User: The target is a bacterial BON domain-containing protein: MLQHNVPTPDGKLREIILATFASDSQIASSGLRVGVLNGIAHLGGAVDSLAQRNAAEELAKHVHGIRGVVNRIEAPGAPSPSRTINLDLDD

The starting antibody Fv, with each chain numbered sequentially, is: VH: QVQLQESGGGLVNLGGSMTLSCVASGFTFSIYFMSWVRQTPEKTLELVAAILPSGKYTYYPDTLKGRVTISRDNAKKTLYLQMSSLNFEDTALYYCARQPVLTGAMDYWGQGTTVTVSS VL: DIELTQSPPSLPVSLGDQVSISCRSSQSLSDRYGINSLHWYLQKPGQSPKLVIYKASNRESGVPDRFSGSGSGTDFTLKISRVAAEDLGLYFCSQSIELLTTFGSGTKLEIK

Structure prediction before any mutation:
């Protein structure tokens, strides 16, 4: 078995976020979807409350190595994410 | 109740190999980080290896890289440590420890299994 | 690797004393949200280590409130306000901000 001491960052981060969600009693049963790209977590799915949506975002952003969170989880009263950042990607 | 039970220690010749096992019960094994930590005769604690919940990602100190392998079987709720090219500095009490992903703290440790390297 | 320096290495006490144990990190243990991944363990004689404080200041379930943790960044303190016989043993700090967890060298709390 070859072992890898420098894991793929996005795949590792996704696994940590999924395990974090599975450990939290508020959101463990919600079936949330997680993707990670270049250290940015993309959260999807649906929950029953805004508190659960916010809890998922807080858990994801505190995972060491996550650089940002795009929260697309649907919940009562939740705003939709903006896509305007794509237009501002100059340096 | 949470239990971690290590086994597989004992006497081993210099340069030899051995495999340690840790059987877990009383919690959802598949969602925890798991680690092997050893305590030297001087009572210092050293991480030997760590493994993420799926078993796909593993971590080793540079000084042990290449001669230790951590693995887990989530269906059997068992953690393994394979060690080779053993030297006298590997003499220690080896603990299995679980780490909640939320905290990263080792919130439960087994009883340990002793490895003694002799010539 | 992140080095953790504990002081003192040995701490002789009388029961009922208030004591403090220091852990200093070679690098900040704070993430960008102010969470400190510093933990404290007690190893009683003949026993395995047990978690006392996690994330610098949170008591693990079942730990008496005479234990408190404080500090941030690189400097952390464990305080015991009225040392009891069951508090004697080896104390270790550890960090989990990086994947390769490291431990302090230990502080032995023992009767004078």
């Amino acid at each position: 078995m070859l072992q890898h001491n420098v894991p793929t960052p996005d795949g590792k981060l996704r696994e940590i976020i999924l395990a974090t969600f599975a450990s939290d009693s508020q959101i463990a049963s919600s079936g949330l979807r997680v993707g990670v790209l270049n250290g940015i977590a993309h959260l999807g799915g649906a929950v029953d409350s805004l508190a659960q949506r916010n809890a998922a975002e807080e858990l994801a952003k505190h995972v060491h190595g996550i650089r940002g969170v795009v929260n697309r989880i649907e919940a009562p009263g939740a705003p939709s994410p903006s896509r305007t950042i794509n237009l501002d990607l100059d340096d | 109740q949470v239990q971690l039970q290590e086994s597989g220690g004992g006497l081993v010749n210099l340069g030899g190999s051995m495999t340690l096992s840790c059987v877990a019960s009383g919690f959802t094994f598949s969602i925890y980080f798991m680690s092997w930590v050893r305590q030297t005769p001087e009572k210092t604690l050293e991480l030997v290896a760590a493994i993420l919940p799926s078993g796909k990602y593993t971590y080793y100190p540079d000084t042990l890289k290449g001669r230790v392998t951590i693995s887990r079987d989530n269906a059997k709720k068992t953690l393994y440590l394979q060690m080779s090219s053993l030297n006298f500095e590997d003499t220690a009490l080896y603990y299995c420890a679980r780490q909640p992903v939320l905290t990263g703290a080792m919130d439960y440790w087994g009883q340990g299994t002793t490895v003694t390297v002799s010539s | 690797d992140i080095e953790l320096t504990q002081s003192p290495p040995s701490l002789p006490v009388s029961l009922g004393d208030q004591v403090s144990i220091s852990c200093r990190s070679s690098q900040s243990l704070s993430d960008r949200y102010g969470i400190n991944s510093l933990h404290w363990y007690l190893q009683k004689p003949g026993q395995s280590p047990k978690l006392v404080i996690y994330k610098a200041s949170n008591r693990e379930s079942g730990v008496p409130d005479r234990f408190s943790g404080s500090g941030s960044g690189t400097d952390f303190t464990l305080k015991i306000s009225r040392v009891a016989a069951e508090d004697l043993g080896l104390y270790f700090c550890s960090q989990s901000i990086e994947l390769l967890t490291t431990f302090g060298s230990g502080t032995k709390l023992e009767i004078k």

Model: All structures and binding effects here are predicted by computation, not measured.

User: The first step is L:Glu98→Asp, in the light chain's CDR-L3. What happens?

Model: It is expected to enhance affinity and becomes the baseline. Glutamate has no steady target contact, whereas aspartate hydrogen-bonds to the target's loop residue His64. The shorter side chain probably positions its carboxylate better, although H:Val101 in the heavy chain loses contact with the target's Ile16.

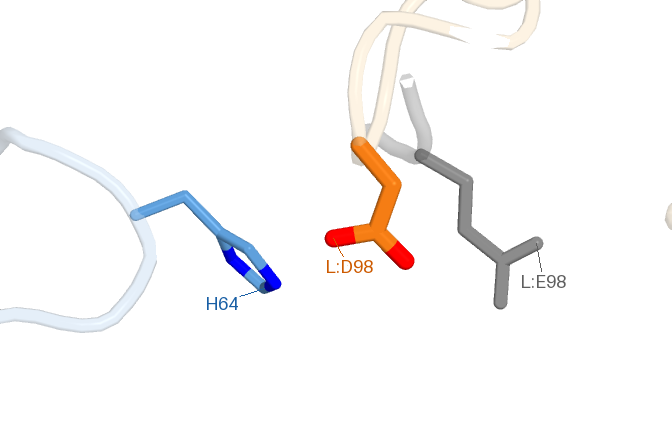
L:Glu98→Asp near His64, with the old binder overlaid on the new pose, the old side chain gray, the new orange and target residues blue. Throughout, dashed lines are the polar contacts of just the one model drawn; the text goes by what most predictions agree on, which may be fewer bonds.

User: What about H:Leu52→Ser in CDR-H2?

Model: This is expected to be a much weaker binder. Leucine rests against Lys12, Glu15 and Ile16 on a target helix, and with serine no reliable pose emerges. A small polar group probably cannot replace that hydrophobic cover.

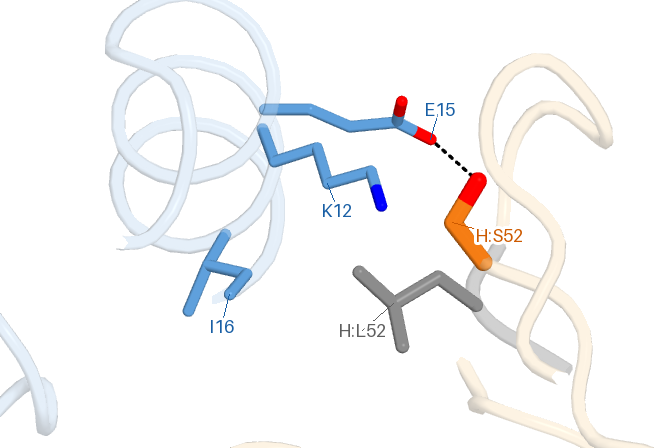
H:Leu52→Ser beside Lys12, Glu15 and Ile16.

User: And H:Val101→His in CDR-H3?

Model: Expect sharply reduced affinity. Valine sits against Ala19 and Thr20 on the same helix, while the histidine variant cannot be placed confidently. Its larger, polar ring may fit that spot poorly.

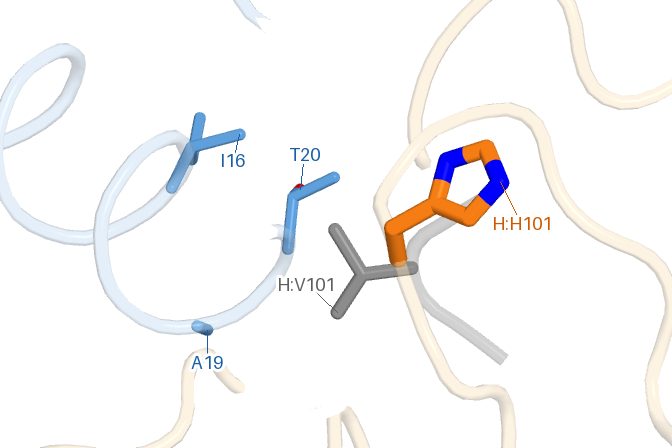
H:Val101→His beside Ile16, Ala19 and Thr20.

User: What does H:Gly55→Tyr do in CDR-H2?

Model: A far weaker binder is expected. Glycine only grazes Glu15, yet tyrosine leaves the pose uncertain. The contacts don't explain this; the loop may need glycine's backbone freedom.

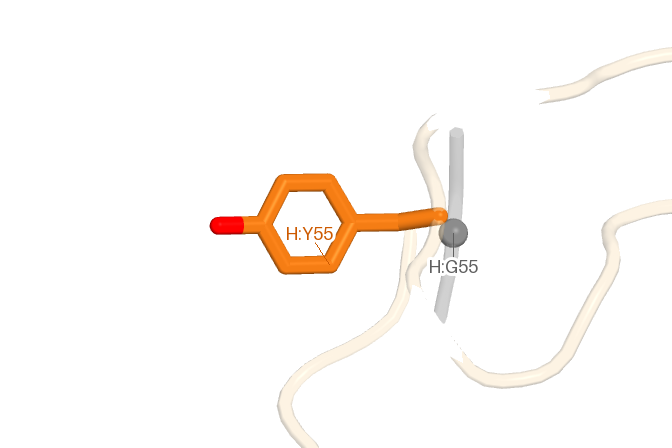
The site of H:Gly55→Tyr.

User: How does L:Ile35→Gln in CDR-L1 fare?

Model: Affinity is expected to be essentially unchanged, so the baseline keeps isoleucine. Both residues merely brush His62, which suggests a peripheral position, though H:Val101 regains its contact with Ile16.

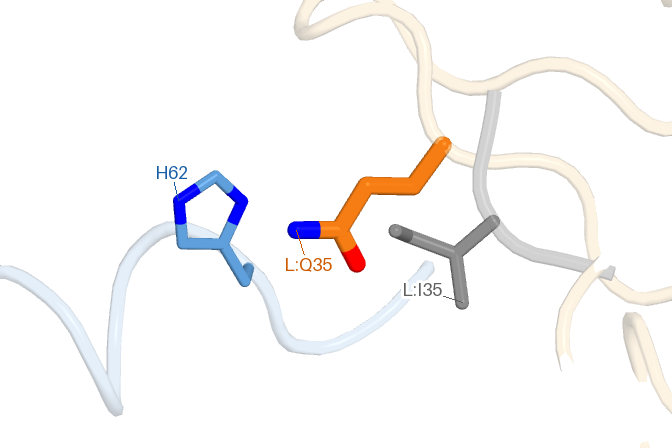
L:Ile35→Gln beside His62.

User: Suppose we combine H:Tyr32→Ser in CDR-H1, H:Pro100→Asn in CDR-H3 and L:Ser96→Gly in CDR-L3?

Model: The result is expected to be a stronger binder, and all three join the baseline. None of these positions steadily touches the target before or after. However, L:Arg32 gains a hydrogen bond to the Arg67 backbone and L:Ile97 settles against His64. The loops may shift favorably, but no single mutation can be credited.

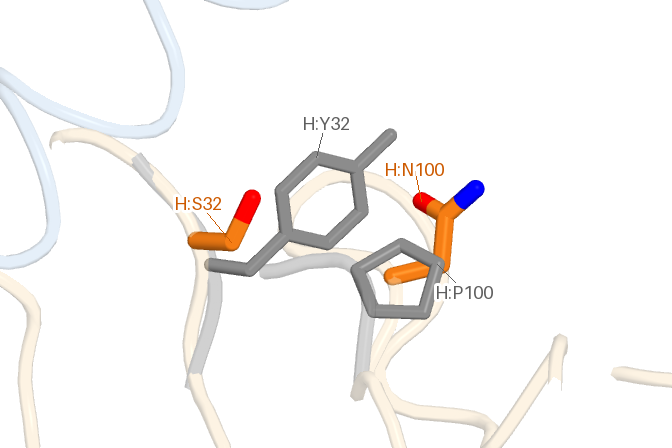
The sites of H:Tyr32→Ser and H:Pro100→Asn.

User: What about H:Phe33→Tyr in CDR-H1, with H:Pro53→Trp and H:Tyr57→Phe in CDR-H2?

Model: Together they are expected to reduce affinity greatly. In the baseline, H:Phe33 touches Ile16, H:Pro53 touches Glu15, and H:Tyr57 covers Gly11, Lys12 and Glu15 while hydrogen-bonding to the Lys12 backbone. The variant has no dependable pose. Tryptophan's bulk or the lost tyrosine hydroxyl could matter, but the effects cannot be separated.

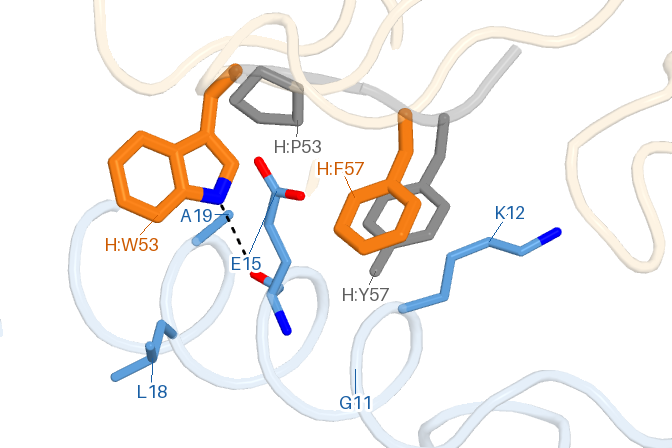
H:Tyr57→Phe and H:Pro53→Trp near Gly11, Lys12, Glu15, Leu18 and Ala19.

User: And H:Phe33→Ile alone?

Model: It is expected to bind about as well, and the baseline stays. Isoleucine gives up phenylalanine's contact with Ile16, and H:Tyr57 and H:Tyr59 lose their hydrogen bonds to Lys12. Why these losses cost so little is unclear.

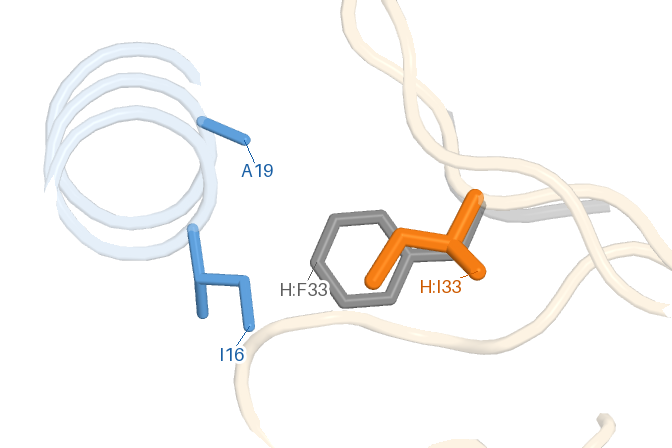
H:Phe33→Ile near Ile16 and Ala19.

User: Take H:Ile31→Tyr in CDR-H1, with L:Arg32→His and L:Tyr33→Thr in CDR-L1. What then?

Model: That is expected to be a far weaker binder. H:Tyr31 keeps Ala22 but loses Ser23. L:His32 leans on His64 in place of arginine's contact with Arg67 and its hydrogen bonds to the Ile66 and Arg67 backbone. L:Thr33 keeps His62 but loses Lys61, and L:Ile97 leaves His64. The shorter light-chain residues plausibly lack reach, though any of the three could be responsible.

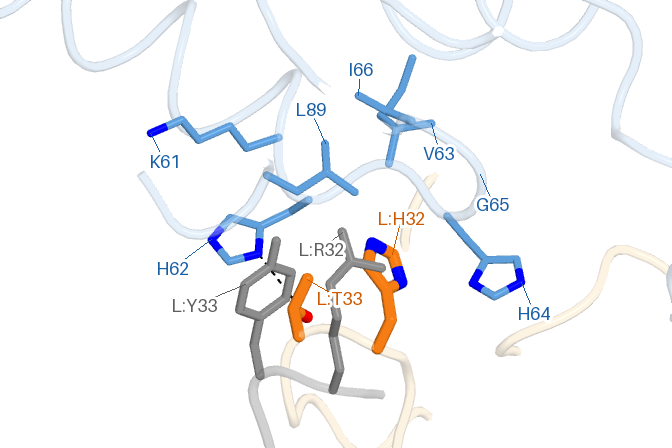
L:Arg32→His and L:Tyr33→Thr near Lys61, His62, His64 and Ile66, with the old binder overlaid on the new pose.

User: How about H:Ile31→Val, H:Leu52→Lys and L:Arg32→Lys?

Model: A steep drop in affinity is expected. The original residues contact Ala22 and Ser23, Glu15 and Ile16, and Ile66 and Arg67, respectively, while the variant yields no trustworthy pose. Charge at H:52 is a suspect, since polar serine also fares badly there, but this step doesn't isolate it.

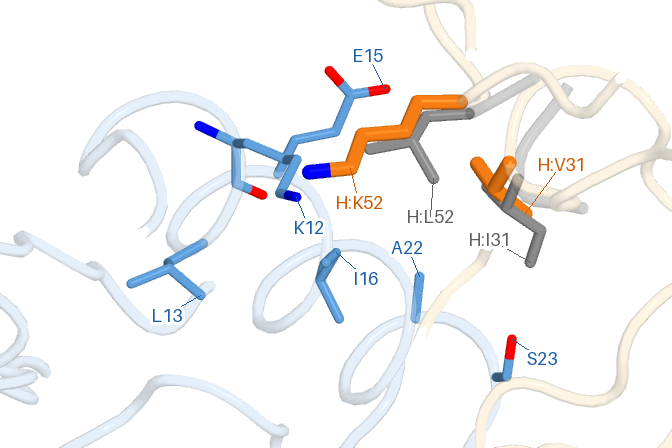
H:Leu52→Lys and H:Ile31→Val near Lys12, Glu15, Ile16, Ala22 and Ser23, overlaid on the baseline pose.

User: What does L:Tyr33→Gly do by itself?

Model: It is expected to reduce affinity. Tyrosine lies against Lys61 and His62 on a second target helix, whereas glycine hardly reaches His62. L:Arg32 also trades its backbone hydrogen bond with Arg67 for one with Lys61. The ring's broad surface seems to matter.

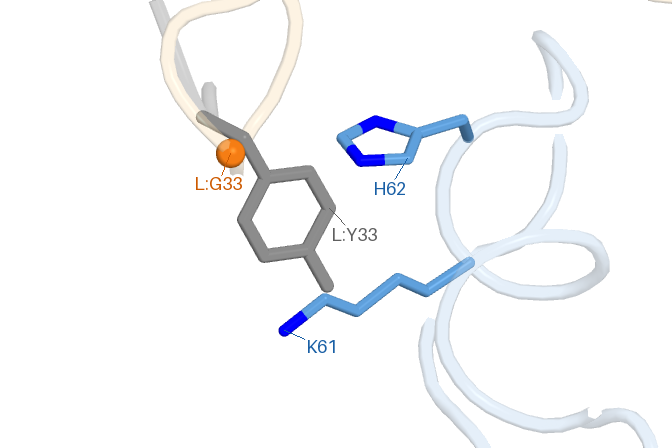
L:Tyr33→Gly beside Lys61 and His62.

User: And L:Tyr33→Ala?

Model: Here a much weaker binder is expected. Alanine likewise only skims His62, and L:Arg32 loses its Arg67 hydrogen bond without gaining another. That may be why alanine fares worse than glycine.

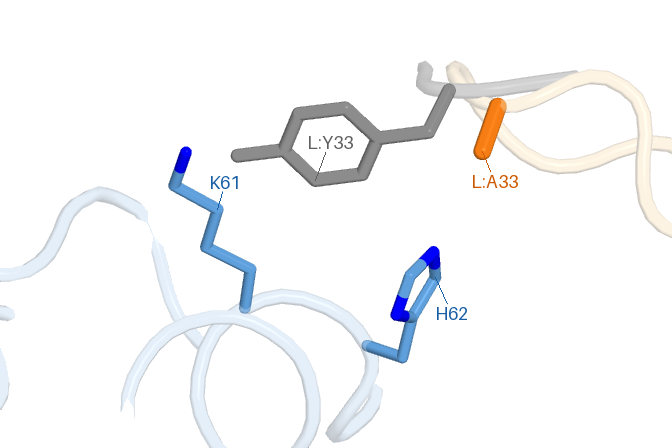
L:Tyr33→Ala beside Lys61 and His62.

User: What happens with H:Leu102→Phe in CDR-H3?

Model: This mutation is expected to enhance affinity and enters the baseline. Phenylalanine keeps leucine's contacts with Thr20, Ser23 and Asp24 and also reaches Leu59, so the larger ring probably buries more hydrophobic surface. H:Phe33 picks up Ala19, while H:Tyr59 loses its hydrogen bond to Lys12.

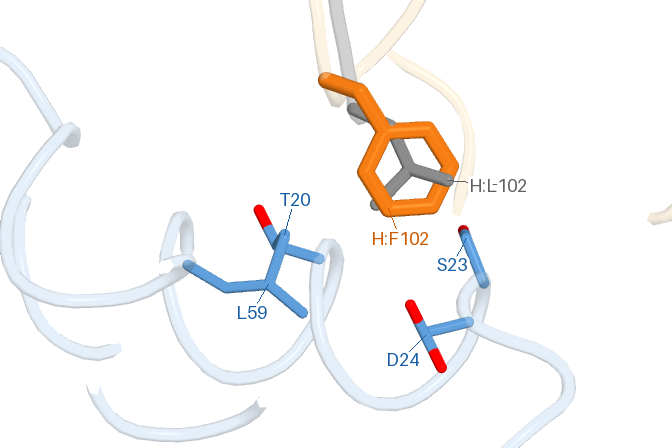
H:Leu102→Phe among Thr20, Ser23, Asp24 and Leu59.

User: What about L:Tyr33→Arg?

Model: It is expected to be a far weaker binder. Tyrosine's packing on Lys61 and His62 gives way to an uncertain pose. Size alone appears insufficient: arginine lacks the aromatic ring and brings positive charge near Lys61.

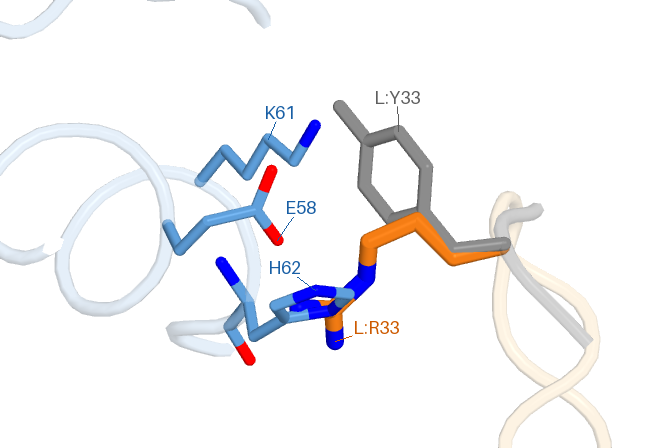
L:Tyr33→Arg near Glu58, Lys61 and His62, overlaid on the baseline pose.

User: How does H:Ser54→Asn in CDR-H2 fare?

Model: Affinity is expected to fall substantially. Like serine, asparagine hydrogen-bonds to Glu15 through both backbone and side chain, and it adds packing there. The contacts therefore don't account for the loss.

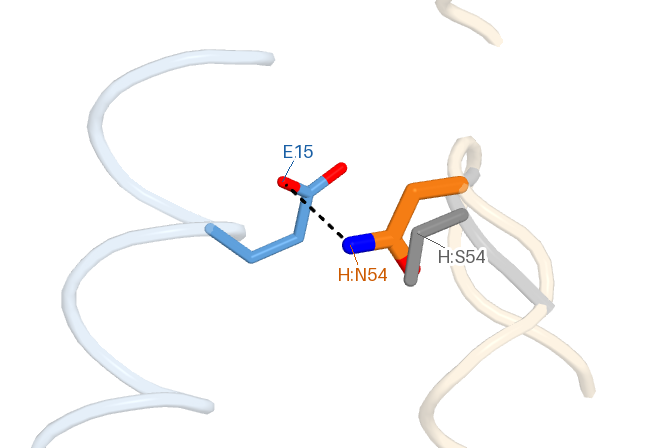
H:Ser54→Asn beside Glu15.

User: And H:Ser54→His?

Model: Again, expect a much weaker binder. Histidine also keeps both hydrogen bonds and presses against Glu15. Perhaps these larger residues preserve the bonds only with strain that serine avoids.

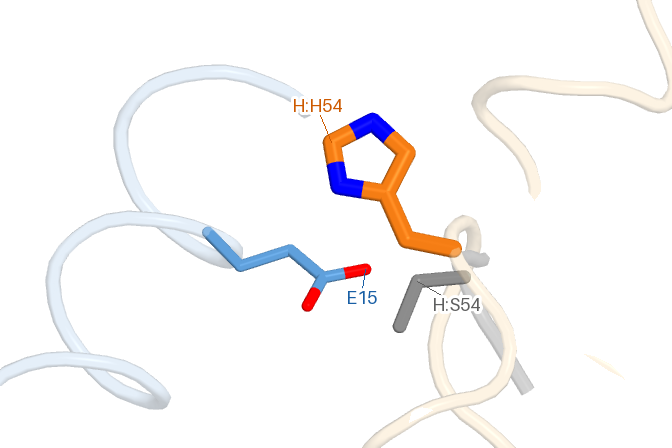
H:Ser54→His beside Glu15.

User: What if we combine H:Tyr59→Leu in CDR-H2, H:Phe102→Asn and L:Asp98→Ser?

Model: The combination is expected to reduce affinity severely. H:Asn102 touches and hydrogen-bonds to Thr20 but loses Ser23, Asp24 and Leu59. H:Leu59 rests on Lys12, which tyrosine only grazes, and L:98 barely meets His64 with either residue. H:Phe33 and L:Ile97 also lose their packing. Losing the H:Phe102 ring is a plausible cause, but it isn't tested alone.

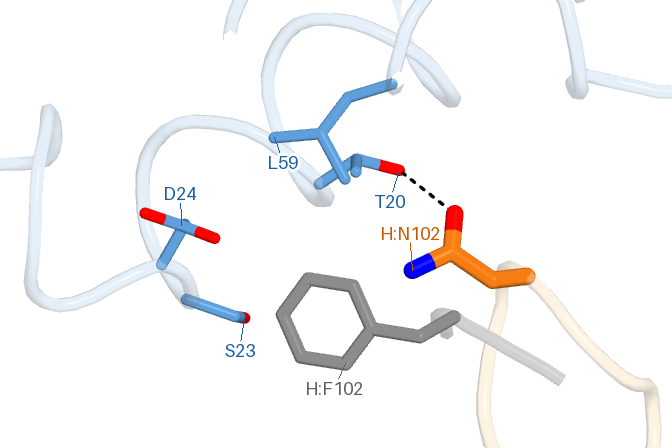
H:Phe102→Asn near Thr20, Ser23, Asp24 and Leu59.

User: And H:Gly55→Asp?

Model: It is expected to be a much weaker binder. Glycine's faint contact with Glu15 gives way to an unreliable pose. Repulsion from Glu15 may contribute, but neutral tyrosine is also poorly tolerated, so a need for glycine's flexibility fits both results better.

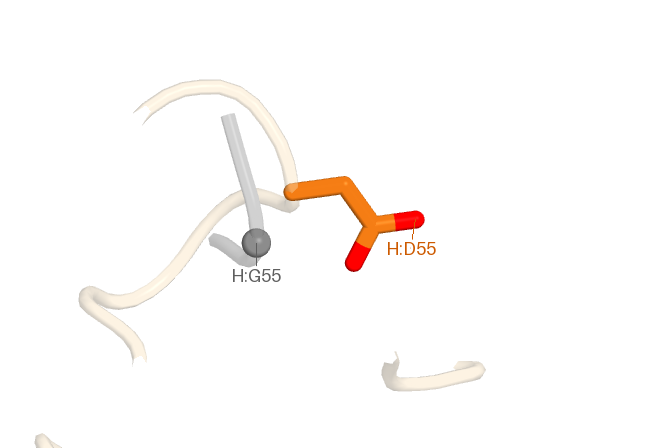
The site of H:Gly55→Asp.

User: Which design is best overall?

Model: The one carrying L:Glu98→Asp, H:Tyr32→Ser, H:Pro100→Asn, L:Ser96→Gly and H:Leu102→Phe. It is expected to be a far stronger binder than the starting Fv, though its predicted interface is only moderately confident.

Its sequence is: VH: QVQLQESGGGLVNLGGSMTLSCVASGFTFSISFMSWVRQTPEKTLELVAAILPSGKYTYYPDTLKGRVTISRDNAKKTLYLQMSSLNFEDTALYYCARQNVFTGAMDYWGQGTTVTVSS VL: DIELTQSPPSLPVSLGDQVSISCRSSQSLSDRYGINSLHWYLQKPGQSPKLVIYKASNRESGVPDRFSGSGSGTDFTLKISRVAAEDLGLYFCSQGIDLLTTFGSGTKLEIK

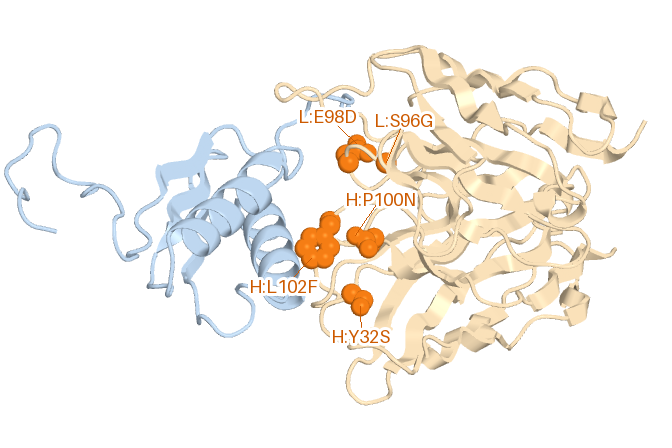
The final complex, with the target pale blue, the binder pale orange and side chains that differ from the start as orange spheres.

User: What does this target want from a binder?

Model: The predictions favor close packing along the helix face from Gly11 to Ser23. That means hydrophobic leucine at H:52 against Lys12 and Ile16, compact valine at H:101 against Thr20, and phenylalanine at H:102 reaching across to Leu59. H:Ile31, H:Pro53 and H:Tyr57 also line this face but are never changed alone. Near Glu15, the favored residues are a small hydrogen-bonding serine at H:54 and glycine at H:55.

On the light chain, the predictions favor an aromatic tyrosine at L:33 against Lys61 and His62, and aspartate over glutamate at L:98, beside L:Ile97 on His64. L:35 and H:33 each tolerate the one substitution tested alone.

They argue against polar residues at H:52, histidine at H:101, enlarging H:54 or H:55, and small or positively charged residues at L:33.